# Nanobody substitutions at the interface with MoaD

The target was the molybdopterin synthase subunit MoaD from Cytophaga.

Target sequence: MKVHVFAALKDVMPAALELNATDIRTIRELKETLLLTYPDAVTLLNACRFSSEKEILPLEKEITDYENIFVIPPSSGG

Starting nanobody, numbered sequentially along the chain: QVQLVESGGGLVQAGGSLRLSCAASGRTFSRLNTAWFRQAPGKEREFVAAVKNDGSTYYADSVKGRFTISRDNAKNTVFLQMNSLKPEDTAVYYCAATPALSRGPERIVTLYWGQGTQVTVSS

Computed backbone of the complex, before any changes:
């Protein structure tokens, strides 16, 4: 599974990441892992939404069924 | 494998202070990024503070200026000094750790978690 980040997140973490851990089961656990791995991004990550190709994913969603997950920061008004 | 054990929680009046400790074992501590998270009843677990293996520190906005994270590599311990405590700081506090990423392939690995220690701030 790949995790893709966008916009300002690319300034503080890699644009694409491979998820290789068997213990990350949900979007919440993915978010917590990113927060510790890339703490420079904490403010942005806390405001981000997580998505598949088709829909926004709630934090309780299981991630084992997805090939790609997208981390979408909030729109910035200039 | 890493094992994490928190201690130092308890009951304290608003405006008071507590110091949490997290002892790590089983892996080279100097190669870990470490953090504190907390979970209040009925709320999602939230990031509190992190210290990277290089000593850089990061804080949630809600705790900046009040909490200080630090680490002692000789004791394999990370600390959270909590000052000016508020009732809203009441939560179970969890220590977490992950290996610091190298320059190799970008990979996400799971966090190691402690069992938690309760902090209760009375008004």
């Amino acid at each position: 599974m790949k995790v893709h980040v966008f916009a300002a997140l690319k300034d503080v973490m890699p644009a694409a990441l491979e998820l290789n851990a068997t213990d990350i089961r949900t979007i919440r656990e993915l978010k917590e892992t990113l927060l510790l791995t890339y703490p420079d991004a904490v403010t942005l990550l806390n405001a981000c939404r997580f998505s598949s190709e088709k829909e926004i994913l709630p934090l309780e969603k299981e991630i084992t069924d997805y090939e790609n997950i997208f981390v979408i920061p909030p729109s910035s008004g200039g | 494998q890493v094992q994490l054990v928190e201690s130092g929680g308890g009951l304290v009046q608003a405006g008071g202070s507590l110091r949490l400790s997290c002892a790590a074992s089983g892996r080279t501590f100097s190669r870990l990024n470490t953090a504190w998270f907390r979970q209040a009843p009925g709320k999602e677990r939230e990031f509190v503070a992190a210290v990277k293996n290089d000593g850089s520190t990061y804080y949630a906005d809600s705790v900046k200026g009040r909490f200080t994270i630090s680490r002692d590599n000789a004791k394999n311990t990370v600390f959270l000094q909590m000052n000016s405590l508020k009732p809203e700081d009441t939560a179970v506090y969890y220590c977490a750790a992950t290996p610091a990423l190298s320059r190799g392939p970008e990979r996400i690995v799971t966090l190691y978690w402690g069992q938690g220690t309760q902090v209760t701030v009375s008004s």

All structures were computer models, and all binding outcomes were predicted from them rather than measured.

## 1. Position 97

The first mutant had proline in place of Ala97, a CDR3 residue that only grazed the target's helical Leu36. Predicted binding was far weaker, and the starting design remained the baseline. No reliable complex emerged. Proline lacks an amide hydrogen and restricts the backbone, so it may have distorted the base of CDR3.

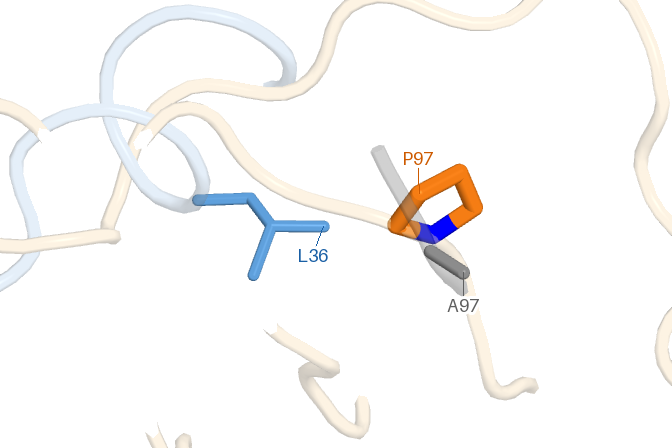
Proline in place of Ala97 near target Leu36, overlaid on the baseline pose, with the old side chain gray, the new one orange and target residues blue. The close-ups each come from a single predicted structure, whose polar contacts are dashed; some don't hold up in repeat predictions, and the text doesn't count them.

## 2. Position 111

Aspartate was introduced in place of Leu111, which rested in CDR3 against the target's helical Glu32, Thr33 and Leu36. This mutant was expected to be a far stronger binder and became the baseline. Asp111 hydrogen-bonded to Thr33 while staying against Leu36, and the nanobody's Asn33 gained a hydrogen bond to the backbone of target Thr37. A short hydrogen-bond acceptor probably suited the Thr33 hydroxyl better than a hydrocarbon did.

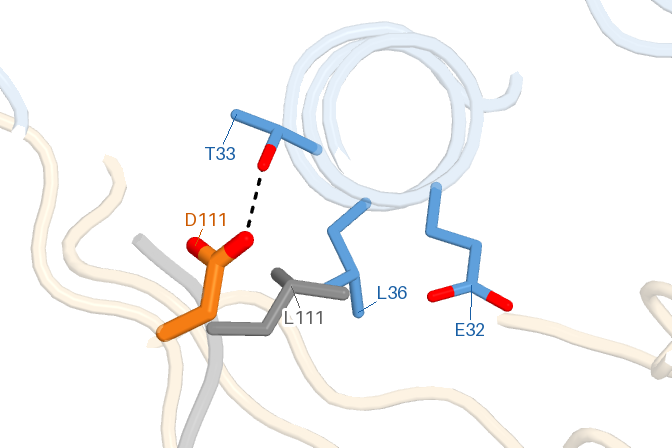
Aspartate in place of Leu111, with target Glu32, Thr33 and Leu36.

## 3. Position 98

This mutant carried proline in place of Thr98, a CDR3 residue lying against target Leu36. Predicted binding was far weaker, leaving the baseline unchanged. Pro98 still met Leu36, but the nanobody's Arg107 lost its backbone hydrogen bonds to Glu18 and Asn20 in a target strand. The loop may have depended on threonine's particular shape or its hydroxyl group.

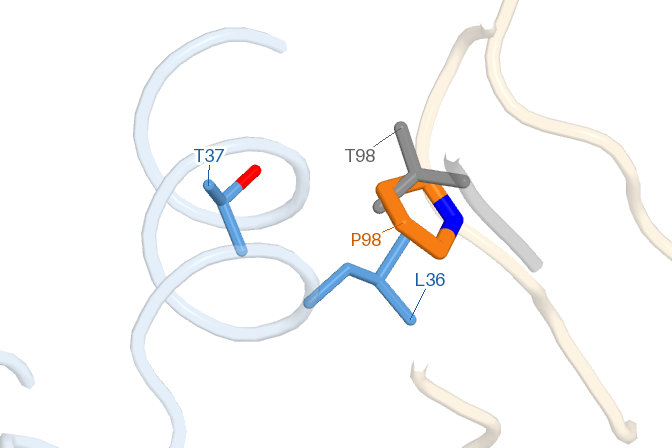
Proline in place of Thr98, with target Leu36 and Thr37.

## 4. Position 110

Proline was put in place of Thr110, a CDR3 residue with no consistent target contact. The result was expected to be a weaker binder and was not retained. Pro110 met target Ala21, and backbone pairing with target Glu18 moved from Arg107 to Glu106 and Ile108. The proline may have strained the loop in this sequence context, although the contacts gave no clear explanation.

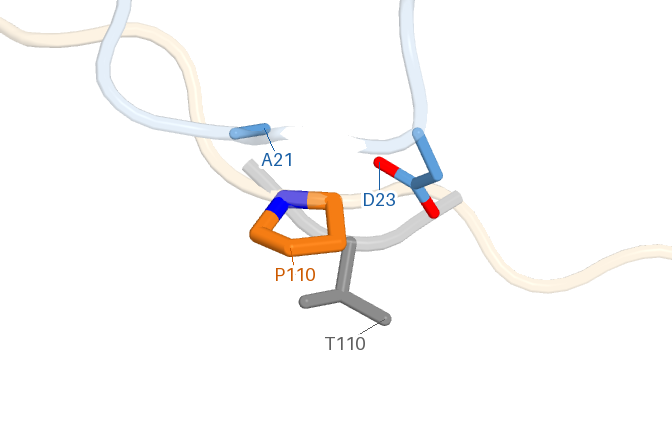
Proline in place of Thr110, with target Ala21 and Asp23.

## 5. Positions 58 and 106

Two substitutions came together: asparagine in place of Tyr58 and aspartate in place of Glu106. Tyr58, in CDR2, had covered the target's loop residues Pro39 and Asp40, while Glu106, in CDR3, had brushed Glu18 and Asn20. Predicted binding was essentially unchanged, and the baseline stood. Asn58 kept both partners and hydrogen-bonded to Asp40, which also formed a salt bridge with the nanobody's Lys52. Asp106 remained peripheral. The new polar interactions may merely have offset the lost aromatic surface.

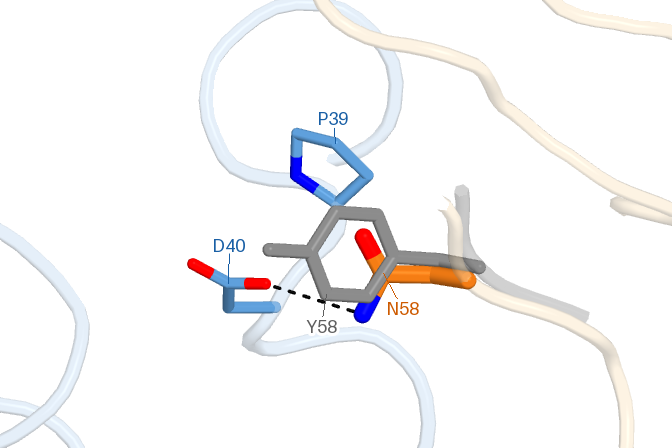
Asparagine in place of Tyr58, with target Pro39 and Asp40.

## 6. Position 98

Leucine was tested in place of Thr98, the neighbor of target Leu36. The mutant was expected to be a far weaker binder and was set aside. Leu98 reached both Leu36 and Thr37 of the target, but Arg107 again lost its backbone pairing. With the proline result, this suggested that the site needed threonine's compact, polar character more than extra hydrophobic contact.

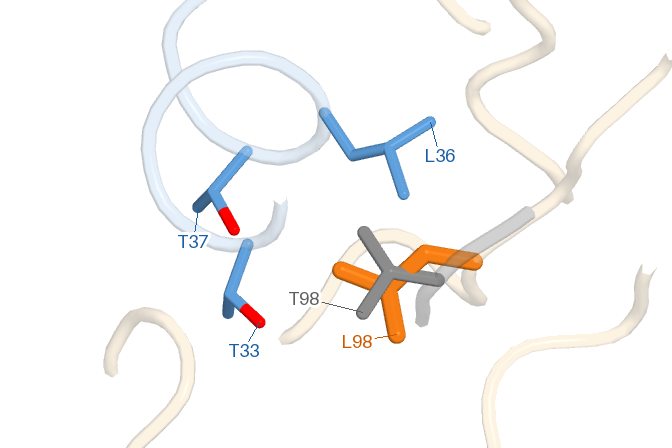
Leucine in place of Thr98, with target Thr33, Leu36 and Thr37.

## 7. Positions 52, 59 and 107

This mutant combined methionine in place of Lys52, phenylalanine in place of Tyr59 and tyrosine in place of Arg107. In CDR2, Lys52 had rested on target Pro39 and Tyr59 had grazed Val42. Arg107 had lain against Leu19 and paired with the backbone of Glu18 and Asn20. Predicted binding was far weaker, so none was kept. Met52 still met Pro39, Phe59 had no regular partner and Tyr107 only skimmed the strand. The nanobody's Asn33 also lost its hydrogen bonds to the backbone of target Leu36 and Thr37. Loosening at both strand and helix was a plausible cause, but no single substitution could be blamed.

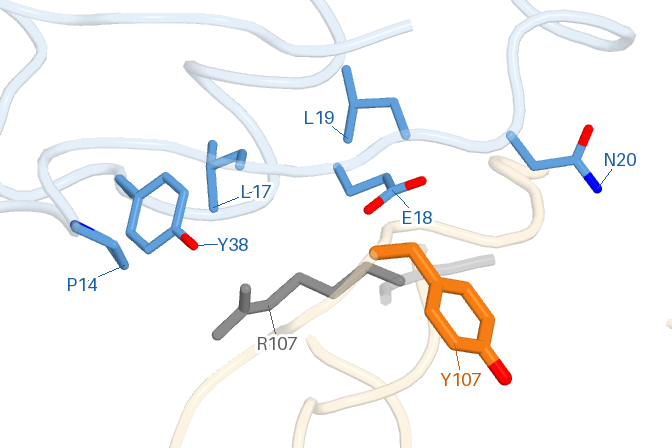
Tyrosine in place of Arg107, with target Pro14, Leu17 to Asn20, and Tyr38.

## 8. Position 106

Tyrosine was introduced in place of Glu106, which lightly touched target Glu18 and Asn20. Predicted binding stayed about the same, and the baseline was retained. Tyr106 leaned on Glu18 without altering other contacts, suggesting that this side chain contributed little.

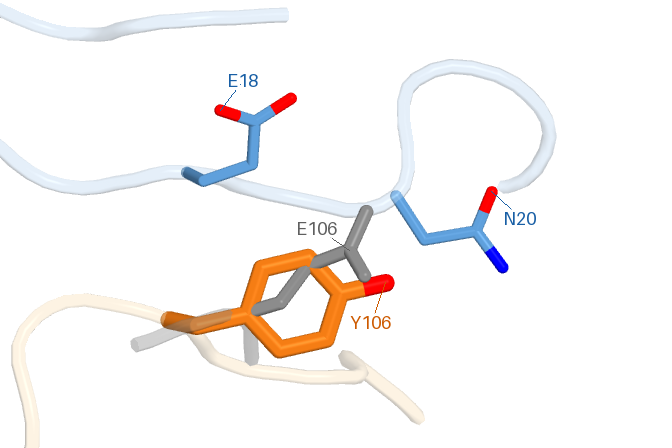
Tyrosine in place of Glu106, with target Glu18 and Asn20.

## 9. Position 108

The next mutant had leucine in place of Ile108, a CDR3 residue in only marginal contact with target Asn20. It was expected to be a comparable binder and did not replace the baseline. Leu108 settled between the target's strand (Leu17, Leu19) and helix (Thr33, Leu34, Thr37), and took over backbone pairing with Glu18 and Asn20 from Arg107. One arrangement of the loop had apparently been exchanged for an equally good one. Loss of the Arg107 bonds was therefore not in itself enough to explain the earlier declines.

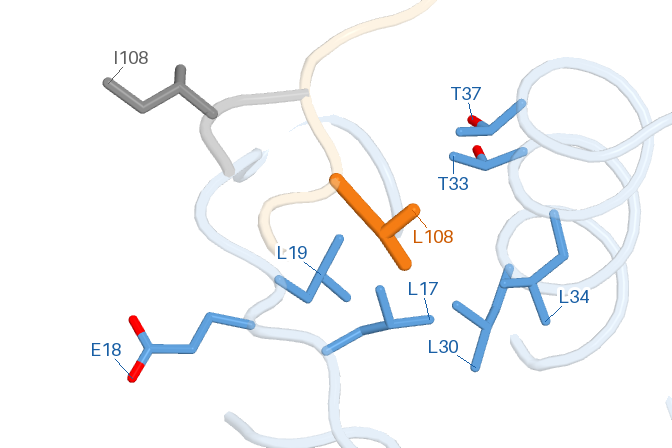
Leucine in place of Ile108 among target Leu17 to Leu19, Leu30, Thr33, Leu34 and Thr37, with the baseline overlaid on the new pose.

## 10. Positions 96, 108 and 111

CDR3 received isoleucine in place of Ala96, serine in place of Ile108 and glutamate in place of Asp111. Ala96 had sat against target Leu36, Ile108 had brushed Asn20, and Asp111 had hydrogen-bonded to Thr33 beside Leu36. Predicted binding was far weaker, and the baseline stood. The complex could not be modeled with confidence. Larger side chains at 96 and 111 may have crowded the helix, but the effects could not be separated.

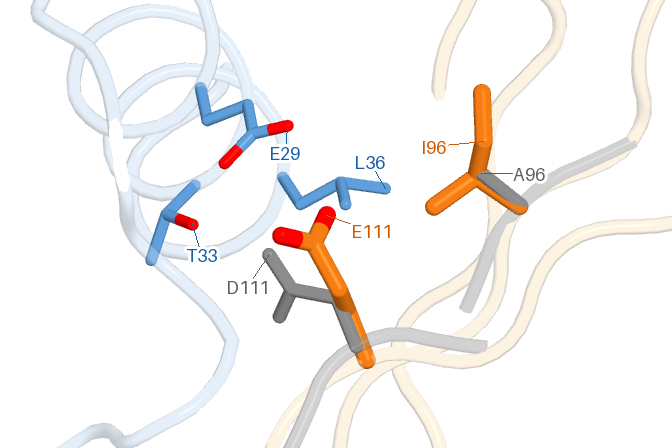
Glutamate in place of Asp111 and isoleucine in place of Ala96 near target Glu29, Thr33 and Leu36, overlaid on the baseline pose.

## 11. Positions 58, 59 and 97

This mutant had arginine in place of Tyr58, glycine in place of Tyr59 and glycine in place of Ala97. Tyr58 had covered target Pro39 and Asp40, while the other two had grazed Val42 and Leu36, respectively. Predicted binding was no different overall, so the baseline continued. Arg58 kept both partners and extended to Val42, Lys52 formed a salt bridge with target Asp40, and both glycines stayed marginal. Neither tyrosine ring appeared essential.

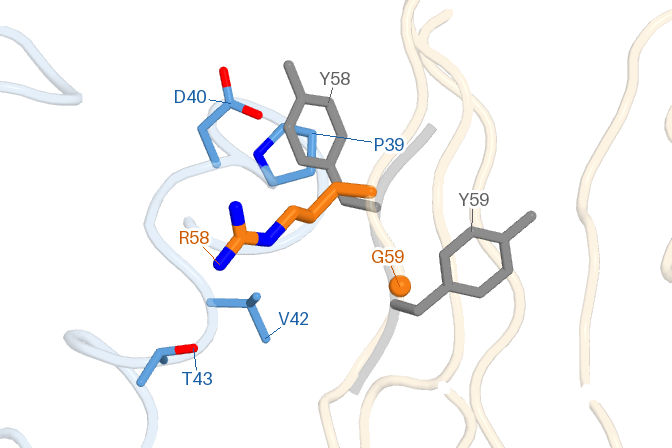
Arginine in place of Tyr58 and glycine in place of Tyr59, with target Pro39, Asp40, Val42 and Thr43.

## 12. Positions 101 and 108

Proline in place of Leu101 was combined with leucine in place of Ile108. Within CDR3, Leu101 had lacked a lasting target contact, and Ile108 had only skimmed Asn20. The mutant was expected to be a stronger binder and became the baseline. Pro101 lay against target Thr37 and Tyr38, while Leu108 entered the groove between strand and helix and paired with the Glu18 backbone. Since Leu108 alone had been neutral, the gain probably required the proline, which may have steadied this loop conformation.

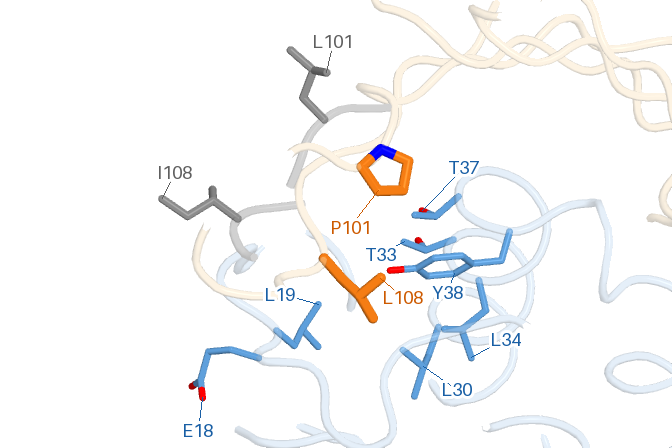
Leucine in place of Ile108 and proline in place of Leu101 near target Glu18, Leu19, Leu30, Thr33, Leu34, Thr37 and Tyr38, with the previous baseline overlaid on the new pose.

## 13. Positions 58, 97 and 110

The substitutions were methionine in place of Tyr58, serine in place of Ala97 and leucine in place of Thr110. Tyr58 had rested on target Pro39 and Asp40, Ala97 had grazed Leu36, and Thr110 had by now hydrogen-bonded to Asp23 in a target loop. Predicted binding was weaker, and the mutant was dropped. Met58 and Ser97 preserved the old contacts, but Leu110 met Asp23 without a hydrogen bond, and framework Phe37 lost contact with target Leu36. Either loss could have contributed.

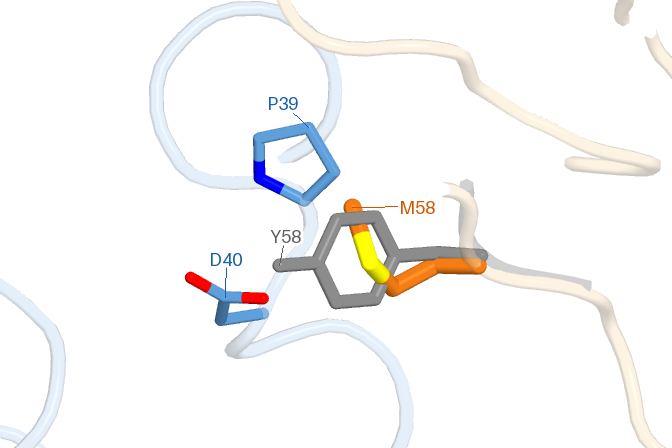
Methionine in place of Tyr58, with target Pro39 and Asp40.

## 14. Positions 59, 101 and 108

This mutant carried phenylalanine in place of Tyr59, alanine in place of Pro101 and lysine in place of Leu108. Tyr59 had brushed target Val42, Pro101 had met Thr37 and Tyr38, and Leu108 had filled the groove. It was expected to be a weaker binder, and the baseline was kept. Phe59 remained marginal, Ala101 retained only Tyr38, and Lys108 lay outside the groove near Asn20, while Arg107 resumed pairing with target Glu18. The cost of burying a charge and the loss of proline's rigidity may both have contributed.

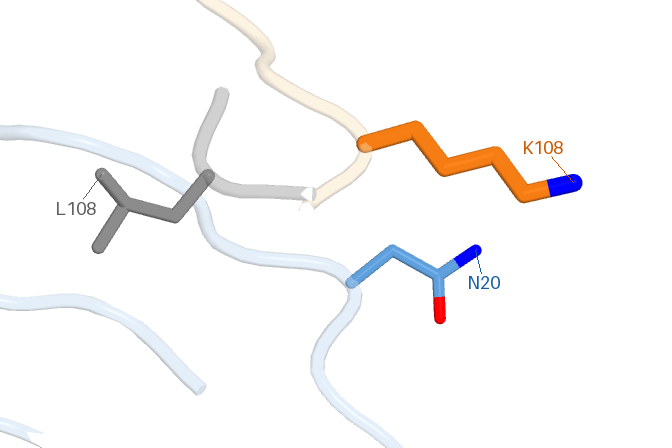
Lysine in place of Leu108 near target Asn20, with the baseline overlaid on the new pose.

## 15. Positions 106, 109 and 110

CDR3 received glycine in place of Glu106, glycine in place of Val109 and proline in place of Thr110. Glu106 had touched target Pro14 and paired with the Glu18 backbone. Val109 had grazed Ala21, Ile24 and Thr33, and Thr110 had hydrogen-bonded to Asp23. Predicted binding was stronger, making this the baseline. Gly106 kept the backbone bond, Gly109 and Pro110 made only light contacts, and the Asp111 backbone gained a hydrogen bond to target Asp23. Proline at 110 had been unfavorable alone on an earlier baseline. Here a flexible neighboring glycine may have accommodated it, although no substitution was isolated.

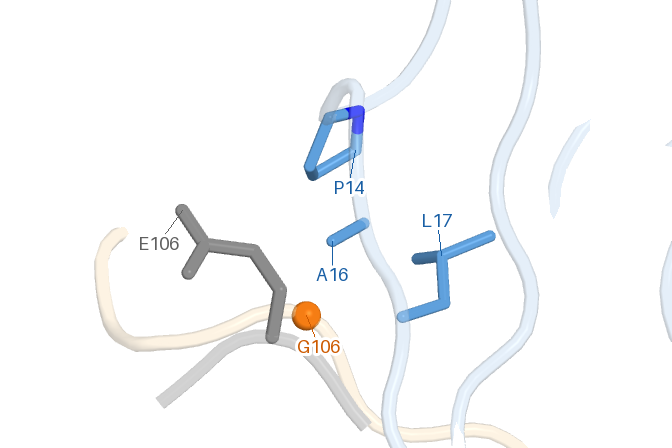
Glycine in place of Glu106, with target Pro14, Ala16 and Leu17.

## 16. Positions 35 and 98

Leucine in place of Ala35 was paired with glutamate in place of Thr98. Ala35, in CDR1, had lightly touched target Leu36, and Thr98 had lain against Leu36 and Thr37. This mutant was expected to be a far weaker binder and was not adopted. No dependable binding mode was found. Added bulk or buried charge beside Leu36 may have obstructed the helix, consistent with the earlier sensitivity of position 98.

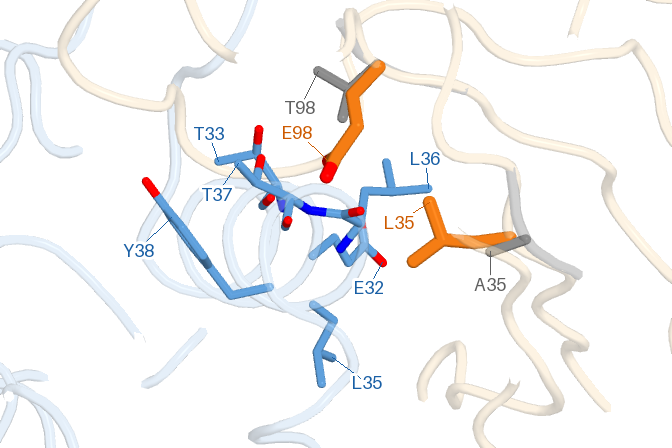
Glutamate in place of Thr98 and leucine in place of Ala35 near target Glu32, Thr33 and Leu35 to Tyr38, overlaid on the baseline pose.

## The preferred design and what the predictions favored

Mutant 15 was the best overall, carrying Pro101, Gly106, Leu108, Gly109, Pro110 and Asp111. Its interface was modeled with confidence, and its predicted binding was far stronger than that of the starting design.

Final sequence: QVQLVESGGGLVQAGGSLRLSCAASGRTFSRLNTAWFRQAPGKEREFVAAVKNDGSTYYADSVKGRFTISRDNAKNTVFLQMNSLKPEDTAVYYCAATPAPSRGPGRLGPDYWGQGTQVTVSS

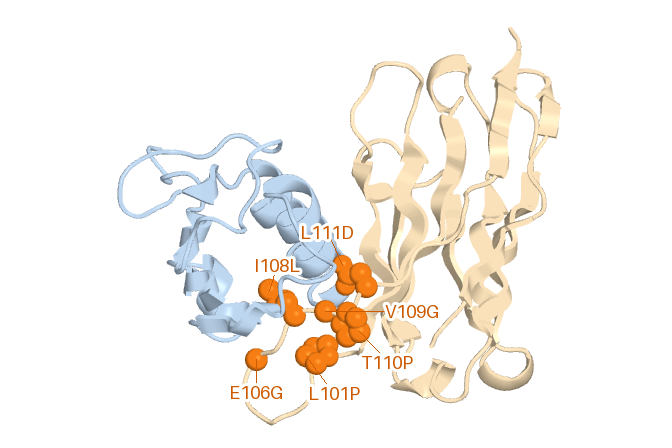
The final complex, with the target pale blue, the nanobody pale orange and substituted side chains as orange spheres.

The predictions favored a binder built around the target's Arg28 to Thr37 helix. Framework Phe37 and Phe47 supplied aromatic cover for target Leu35, and Trp113 lay against Glu32. Framework Glu44 and Arg45 formed salt bridges with target Arg28 and Glu32, and Asn33 of CDR1 hydrogen-bonded to the helix backbone. None of these nanobody residues was varied.

The clearest preferences were for a short hydrogen-bond acceptor, Asp111, facing target Thr33, and for Thr98 beside target Leu36. Leu108 in the hydrophobic groove was favored together with Pro101 against target Thr37 and Tyr38, as was the combination of Gly106, Gly109 and Pro110, with CDR3 still paired to the target's Glu18 backbone. Positions 58, 59 and 106 tolerated varied side chains. The predictions argued against proline at 97 and any tested replacement of Thr98. Less certainly, because these substitutions came in groups, they disfavored bulk at 35 or 96, a longer acid at 111, and a polar or charged side chain at 108.